The target is a NADAR domain-containing protein.

Target sequence: MRVNKDYVFFWGSEFSNWFPSEFQLEGKKFYNAEQYFMYKKAKFFNDEEMAMAILCTDDPKVAKKLGRKVKNFKDIAWSKVRKEYMKEACRAKFTQNLDLKEKLLSHKTQTFVEASPYDIIWGVGLSEDNPQINNKENWLGENLLGEILTELRDELSK

Starting binder sequence: SREDKEAFLSEIFDRLVPLFKELVERGLITAEQLDKLIRYYQNGLPQYAIIMFALRYYRKIKDKNPDVEDLDDEFEELQDDFDDLQDDFFEEAQ

Structure prediction before any mutation:
Amino acid sequence: MRVNKDYVFFWGSEFSNWFPSEFQLEGKKFYNAEQYFMYKKAKFFNDEEMAMAILCTDDPKVAKKLGRKVKNFKDIAWSKVRKEYMKEACRAKFTQNLDLKEKLLSHKTQTFVEASPYDIIWGVGLSEDNPQINNKENWLGENLLGEILTELRDELSK
Amino acid sequence: SREDKEAFLSEIFDRLVPLFKELVERGLITAEQLDKLIRYYQNGLPQYAIIMFALRYYRKIKDKNPDVEDLDDEFEELQDDFDDLQDDFFEEAQ
Repeated sequence: MRVNKDYVFFWGSEFSNWFPSEFQLEGKKFYNAEQYFMYKKAKFFNDEEMAMAILCTDDPKVAKKLGRKVKNFKDIAWSKVRKEYMKEACRAKFTQNLDLKEKLLSHKTQTFVEASPYDIIWGVGLSEDNPQINNKENWLGENLLGEILTELRDELSK
Repeated sequence: SREDKEAFLSEIFDRLVPLFKELVERGLITAEQLDKLIRYYQNGLPQYAIIMFALRYYRKIKDKNPDVEDLDDEFEELQDDFDDLQDDFFEEAQ
């Protein structure tokens, strides 16, 4: 993790959707944000069998792999709702775990940036050690997770 | 290793090109669009980003054109290979 006046660059760490973080949402217990996100994906596409399978794992790698197999997947439809569902997961994660909330709020002014070289949806498609990441004009990805964390930090600071 | 994973990315891209040529032959993308994808890959843009753009672009085509379902098994295999590699990098970062 690298921090300057403008940015918090992260990949892996407490801000990762794979970080162990128990929370309650929709009357169910989840063990990480990835599990909730993939559960919502399965429900969105009416794959009840897969939704139940995702609830039975605390391993985010397994949850993600199950989510890739959700039936009737339509990328355009999913693209319209996925940020909202991930934000629901992150809100529960950071509001129900005080240590994680304190970590998030400790970065008072910066924009959060997922410095993932392998993700252009949730991250920026550049690693934190790539000099091009310091200029937003060079980002290759949407940084949706960074946007969510920045929004939550601002909302929870009020 | 990172070098082994980068070689595997190149292998995935080499398998994508014939599938995109088939999309050109069906008139679902233009030859210029395919040439642009290849030029971006060759000219120093991150290989993982170009592969991700390509796989996502196929998904958008499939959503609007159910008659490409015969290509879907090959694209799904490439998507799975790419996702497994991405997960391995992400797991190493934890």

None of these binders has been made or tested, so every structure and binding effect described here is a prediction.

Round 1 makes three swaps in the binder: M to A at position 52, D to I at position 87 and F to Y at position 90. Computed binding goes up sharply. A52 keeps methionine's contact with target I120 but no longer reaches D119. I87 gives up salt bridges to target K64 and R68 and lies against K61, K64, K65 and R68, whose long hydrocarbon stems can suit a nonpolar partner. Y90 stays against target W11 and W18 and adds a hydrogen bond to D119. No single swap can take the credit, and all three enter the working design.

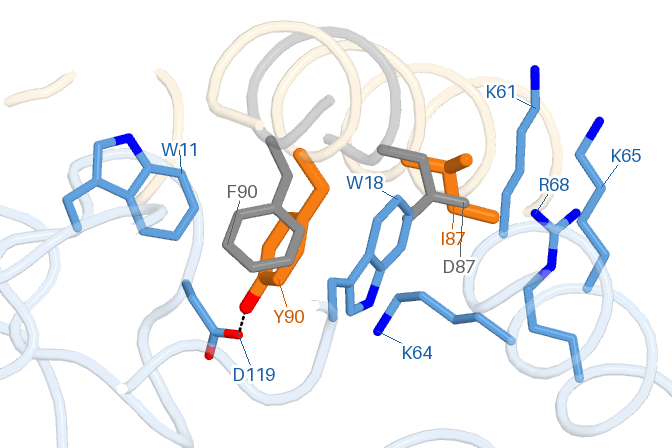
D to I at 87 and F to Y at 90 near target W11, W18, K61, K64, K65, R68 and D119, with old side chains gray, new ones orange and target residues blue. Dashes in these pictures mark polar contacts in a single prediction; the text follows the consensus of the predictions, so the two can differ.

Round 2 swaps Q to E at position 86, in helix 4. The predicted effect is negative. Glutamine hydrogen-bonds to the backbone of target Y118. Glutamate loses that bond and the binder shifts. It gains a salt bridge to target K64 but sits near the like-charged D119, which may add to the cost. Q86 stays.

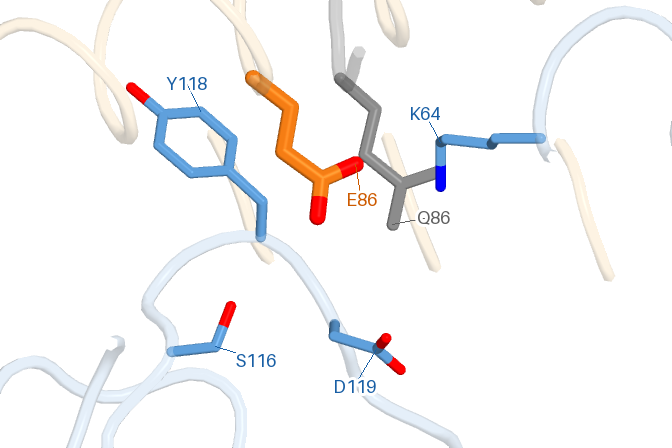
Q to E at 86, with target K64, S116, Y118 and D119.

Round 3 swaps A to M at position 49, in helix 3, and is computed to be strongly unfavorable. Both side chains touch target L140, so the contacts do not explain the drop, though space here may be tight. The working design keeps alanine.

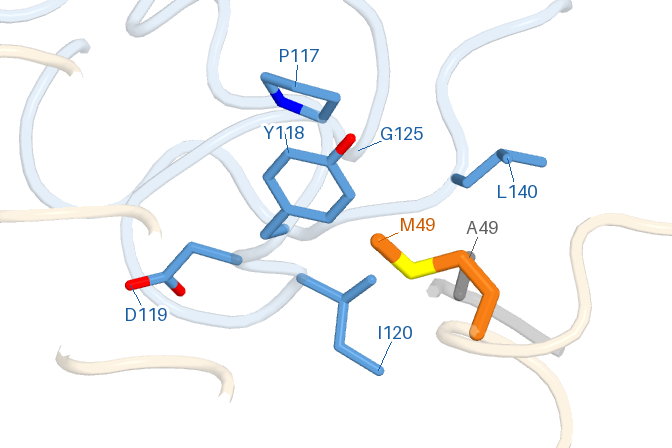
A to M at 49, with target P117, Y118, D119, I120, G125 and L140.

Round 4 swaps A to L at position 93, near the binder's C-terminus. The variant is less likely to bind, by the model. Alanine rests on target W11, and leucine touches G12 as well. The extra reach brings no benefit, perhaps because a methyl group already fits this surface. The swap is dropped.

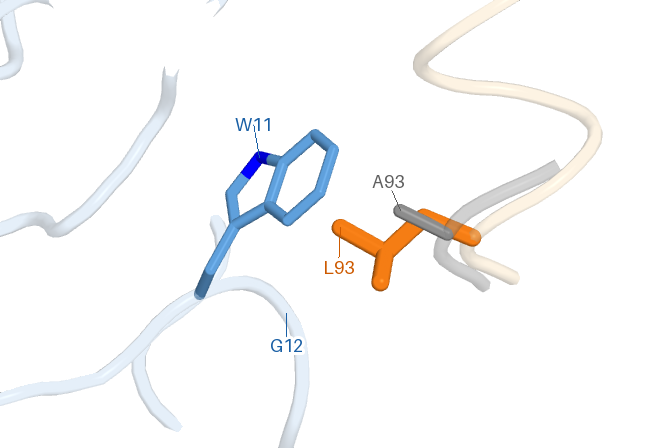
A to L at 93, with target W11 and G12.

Round 5 swaps F to A at position 89, in helix 4, and is predicted to be helpful. Alanine still touches target Y118. Binder L85 now meets that ring too, binder Y48 reaches target I120, and binder Q86 gains a hydrogen bond to target D119. Removing the bulky ring may let its neighbors settle closer. A89 joins the working design.

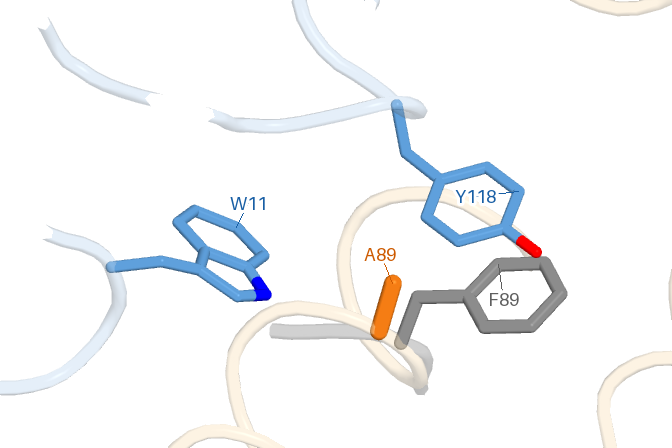
F to A at 89, with target W11 and Y118.

Round 6 combines K to P at position 5, A to V at position 49 and A to G at position 93. Computed binding goes down steeply. The binder shifts, position 5 loses target Y118, and position 93 loses target W11, while V49 touches target I120 as well as L140. Proline and glycine can both destabilize helices, but this round cannot divide the blame. None of the three is kept.

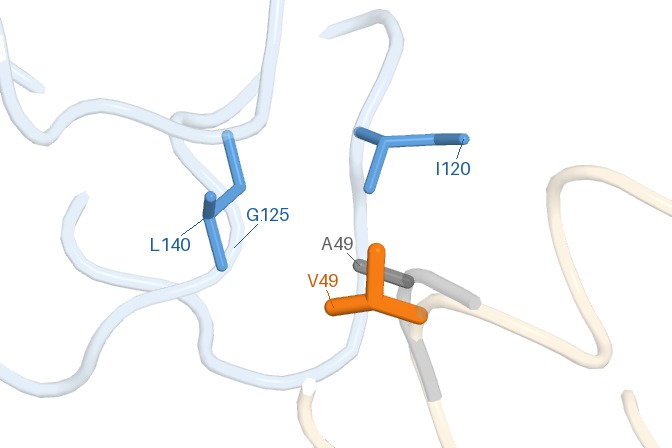
A to V at 49, with target I120, G125 and L140.

Round 7 swaps Q to M at position 86 and is predicted to be very harmful. Glutamine hydrogen-bonds to both D119 and the Y118 backbone on the target, whereas methionine only lies against Y118. Binder Y48 also loses its bond to that backbone. In this pose, the amide's hydrogen bonds seem to matter, and Q86 is retained.

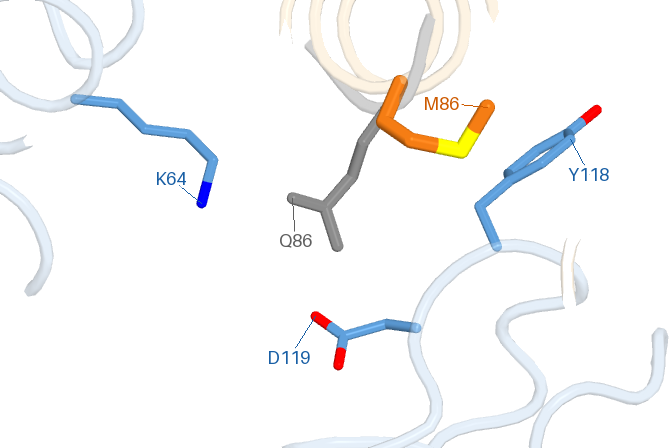
Q to M at 86, with target K64, Y118 and D119.

Round 8 swaps A to G at position 93 alone. The predicted effect is strongly negative. With no methyl group, the position loses its steady contact with target W11, and the helix end may loosen. This swap could be enough to explain round 6. With leucine also unfavorable, alanine appears to be the best-fitting size tried, and it stays.

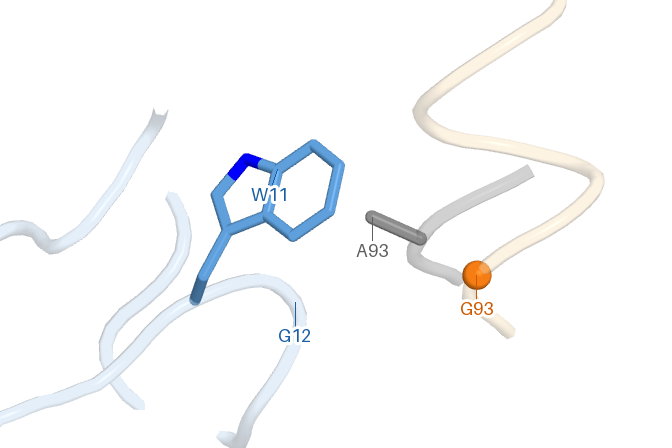
A to G at 93, with target W11 and G12.

Round 9 swaps I to Q at position 87, which is computed to be unfavorable. Glutamine touches target W18 and K65 and hydrogen-bonds to the K61 backbone, but gives up isoleucine's broader contact along K61, K64 and R68. Nonpolar packing seems worth more here than the new bond, despite the charged surroundings. I87 remains.

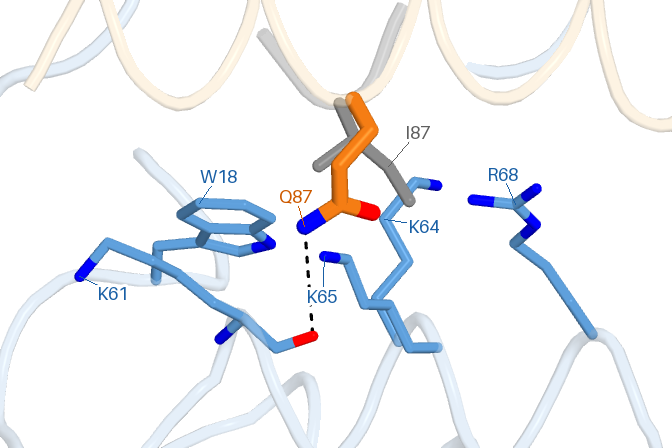
I to Q at 87, with target W18, K61, K64, K65 and R68.

Round 10 swaps Y to E at position 48, in helix 3. By the model, this variant is more likely to bind. Tyrosine lies across target Y118, D119 and I120 and hydrogen-bonds to the Y118 backbone, while glutamate touches P117 and Y118. The binder shifts, its A49 forming a backbone-to-backbone hydrogen bond with target P117 and touching G125, and its P46 reaching target L126. Glutamate makes no salt bridge, so the gain may come from a closer approach once the ring is gone. E48 is carried forward.

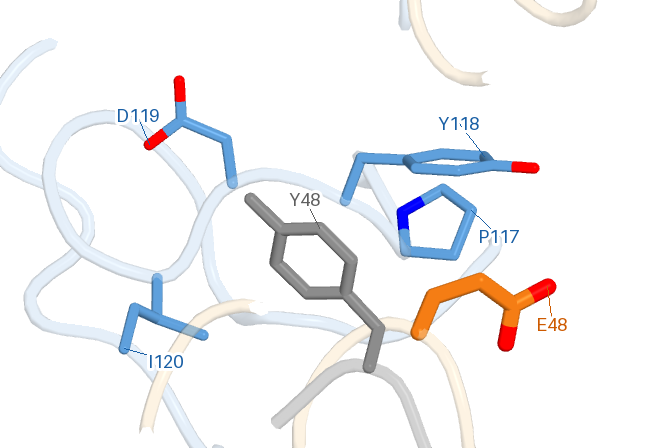
Y to E at 48, with target P117, Y118, D119 and I120.

Round 11 swaps F to M at position 53, in helix 3, and computed binding is about unchanged. Methionine keeps the contact with target I120 and adds L140. Either hydrophobic side chain seems to serve, and F53 stays.

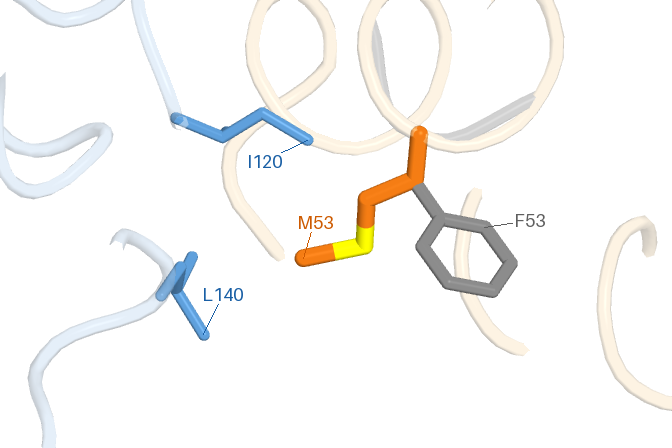
F to M at 53, with target I120 and L140.

Round 12 swaps L to I at position 85, in helix 4. This is predicted to be harmless, though no real gain. Leucine only grazes target Y118, and isoleucine's firmer contact makes little difference. The working design keeps leucine.

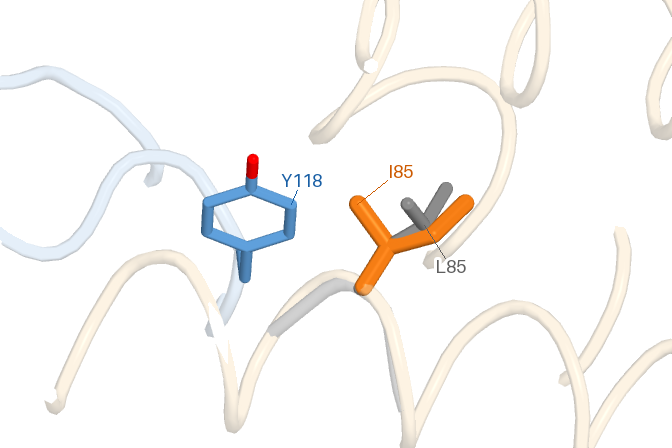
L to I at 85, with target Y118.

Round 13 swaps E to A at position 3, in helix 1. The predicted effect is neutral. Neither residue makes lasting contact with the target, which fits a position outside the interface. The swap is not adopted.

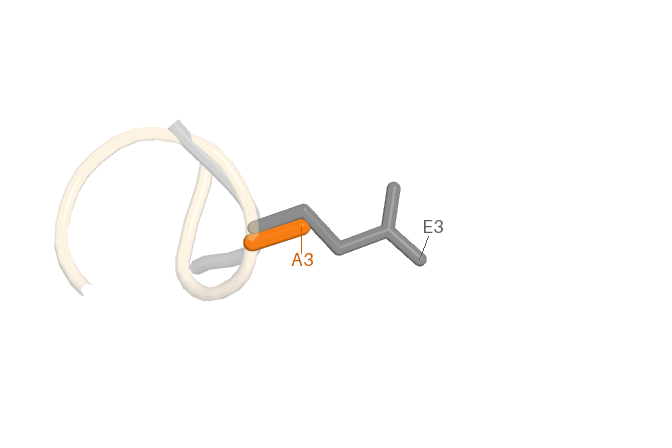
E to A at 3, with no target residue near enough to draw.

Round 14 swaps Q to W at position 86, and computed binding holds roughly level. Tryptophan touches target W18 and K64 as well as Y118. Since the shift in round 10, glutamine only rests on Y118, so it has no hydrogen bonds to lose, which may be why replacement is now tolerated. Q86 stays.

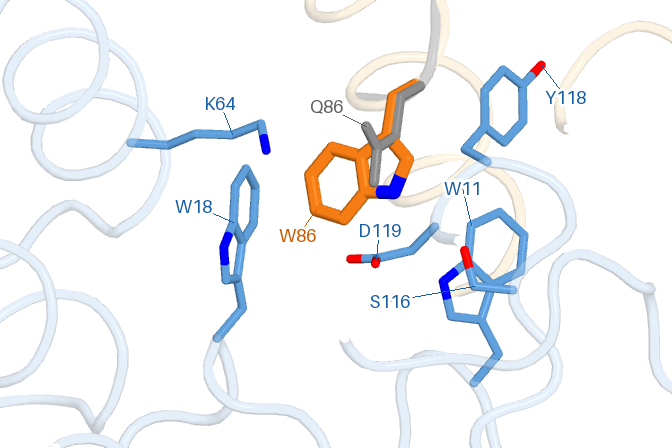
Q to W at 86, with target W11, W18, K64, S116, Y118 and D119.

Round 15 swaps A to I at position 49 and is computed to be highly unfavorable. Isoleucine adds contacts with target Y118 and I120 but loses the backbone hydrogen bond to P117. Binder E48 also lets go of target P117, and binder P46 of target L126. Bulk probably holds the chains apart, consistent with the methionine and valine variants. A49 is kept.

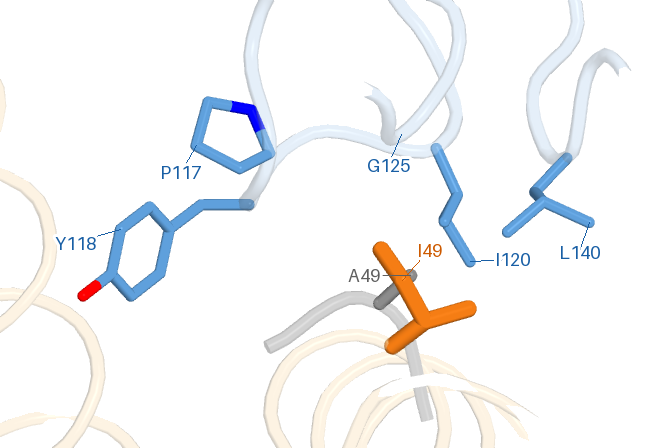
A to I at 49, with target P117, Y118, I120, G125 and L140.

Round 16 swaps F to D at position 82, in helix 4. The variant is much less likely to bind, by the model. Phenylalanine packs against target Y118, while the aspartate variant cannot be reliably placed on the target at all. A charge replacing a hydrophobic ring may disturb the interface or the binder's own fold. F82 stays.

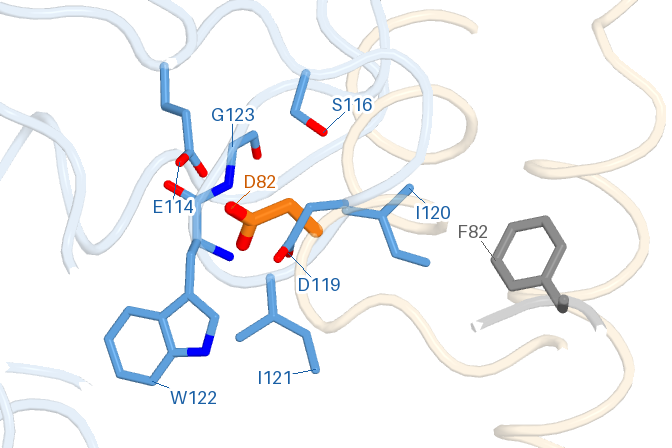
F to D at 82, overlaid on the earlier design's pose, with target E114, S116, D119, I120, I121, W122 and G123.

The best design is the one from round 10, carrying A52, I87, Y90, A89 and E48. Its interface is modelled with confidence, and its predicted binding is far better than the starting binder's.

Final binder sequence: SREDKEAFLSEIFDRLVPLFKELVERGLITAEQLDKLIRYYQNGLPQEAIIAFALRYYRKIKDKNPDVEDLDDEFEELQDDFDDLQIDAYEEAQ

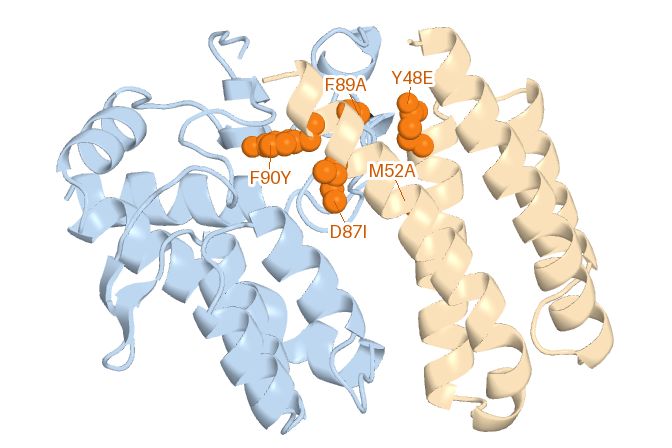
The final complex, with the target pale blue, the binder pale orange and side chains that differ from the start as orange spheres.

The predictions favor a binder that fits closely around the target loop from P117 to I120. They favor alanine at binder position 49, where the backbone bonds to target P117, and relief from large rings at 48 and 89. Binder F82 is the preferred partner for target Y118, and either phenylalanine or methionine at 53 covers target I120. Glutamine at 86 suits both poses, with tryptophan tolerated in the later one.

At target W11 and W18, the best design places Y90, now hydrogen-bonded to target S16, and alanine is favored at 93. Along the target's basic helix, the predictions prefer nonpolar I87, flanked by binder D83, D84 and E91 in salt bridges with target R68, K65 and K61. They disfavor bulk at 49, glycine or leucine at 93, aspartate at 82, glutamine at 87, and glutamate or methionine at 86 where glutamine is hydrogen-bonded.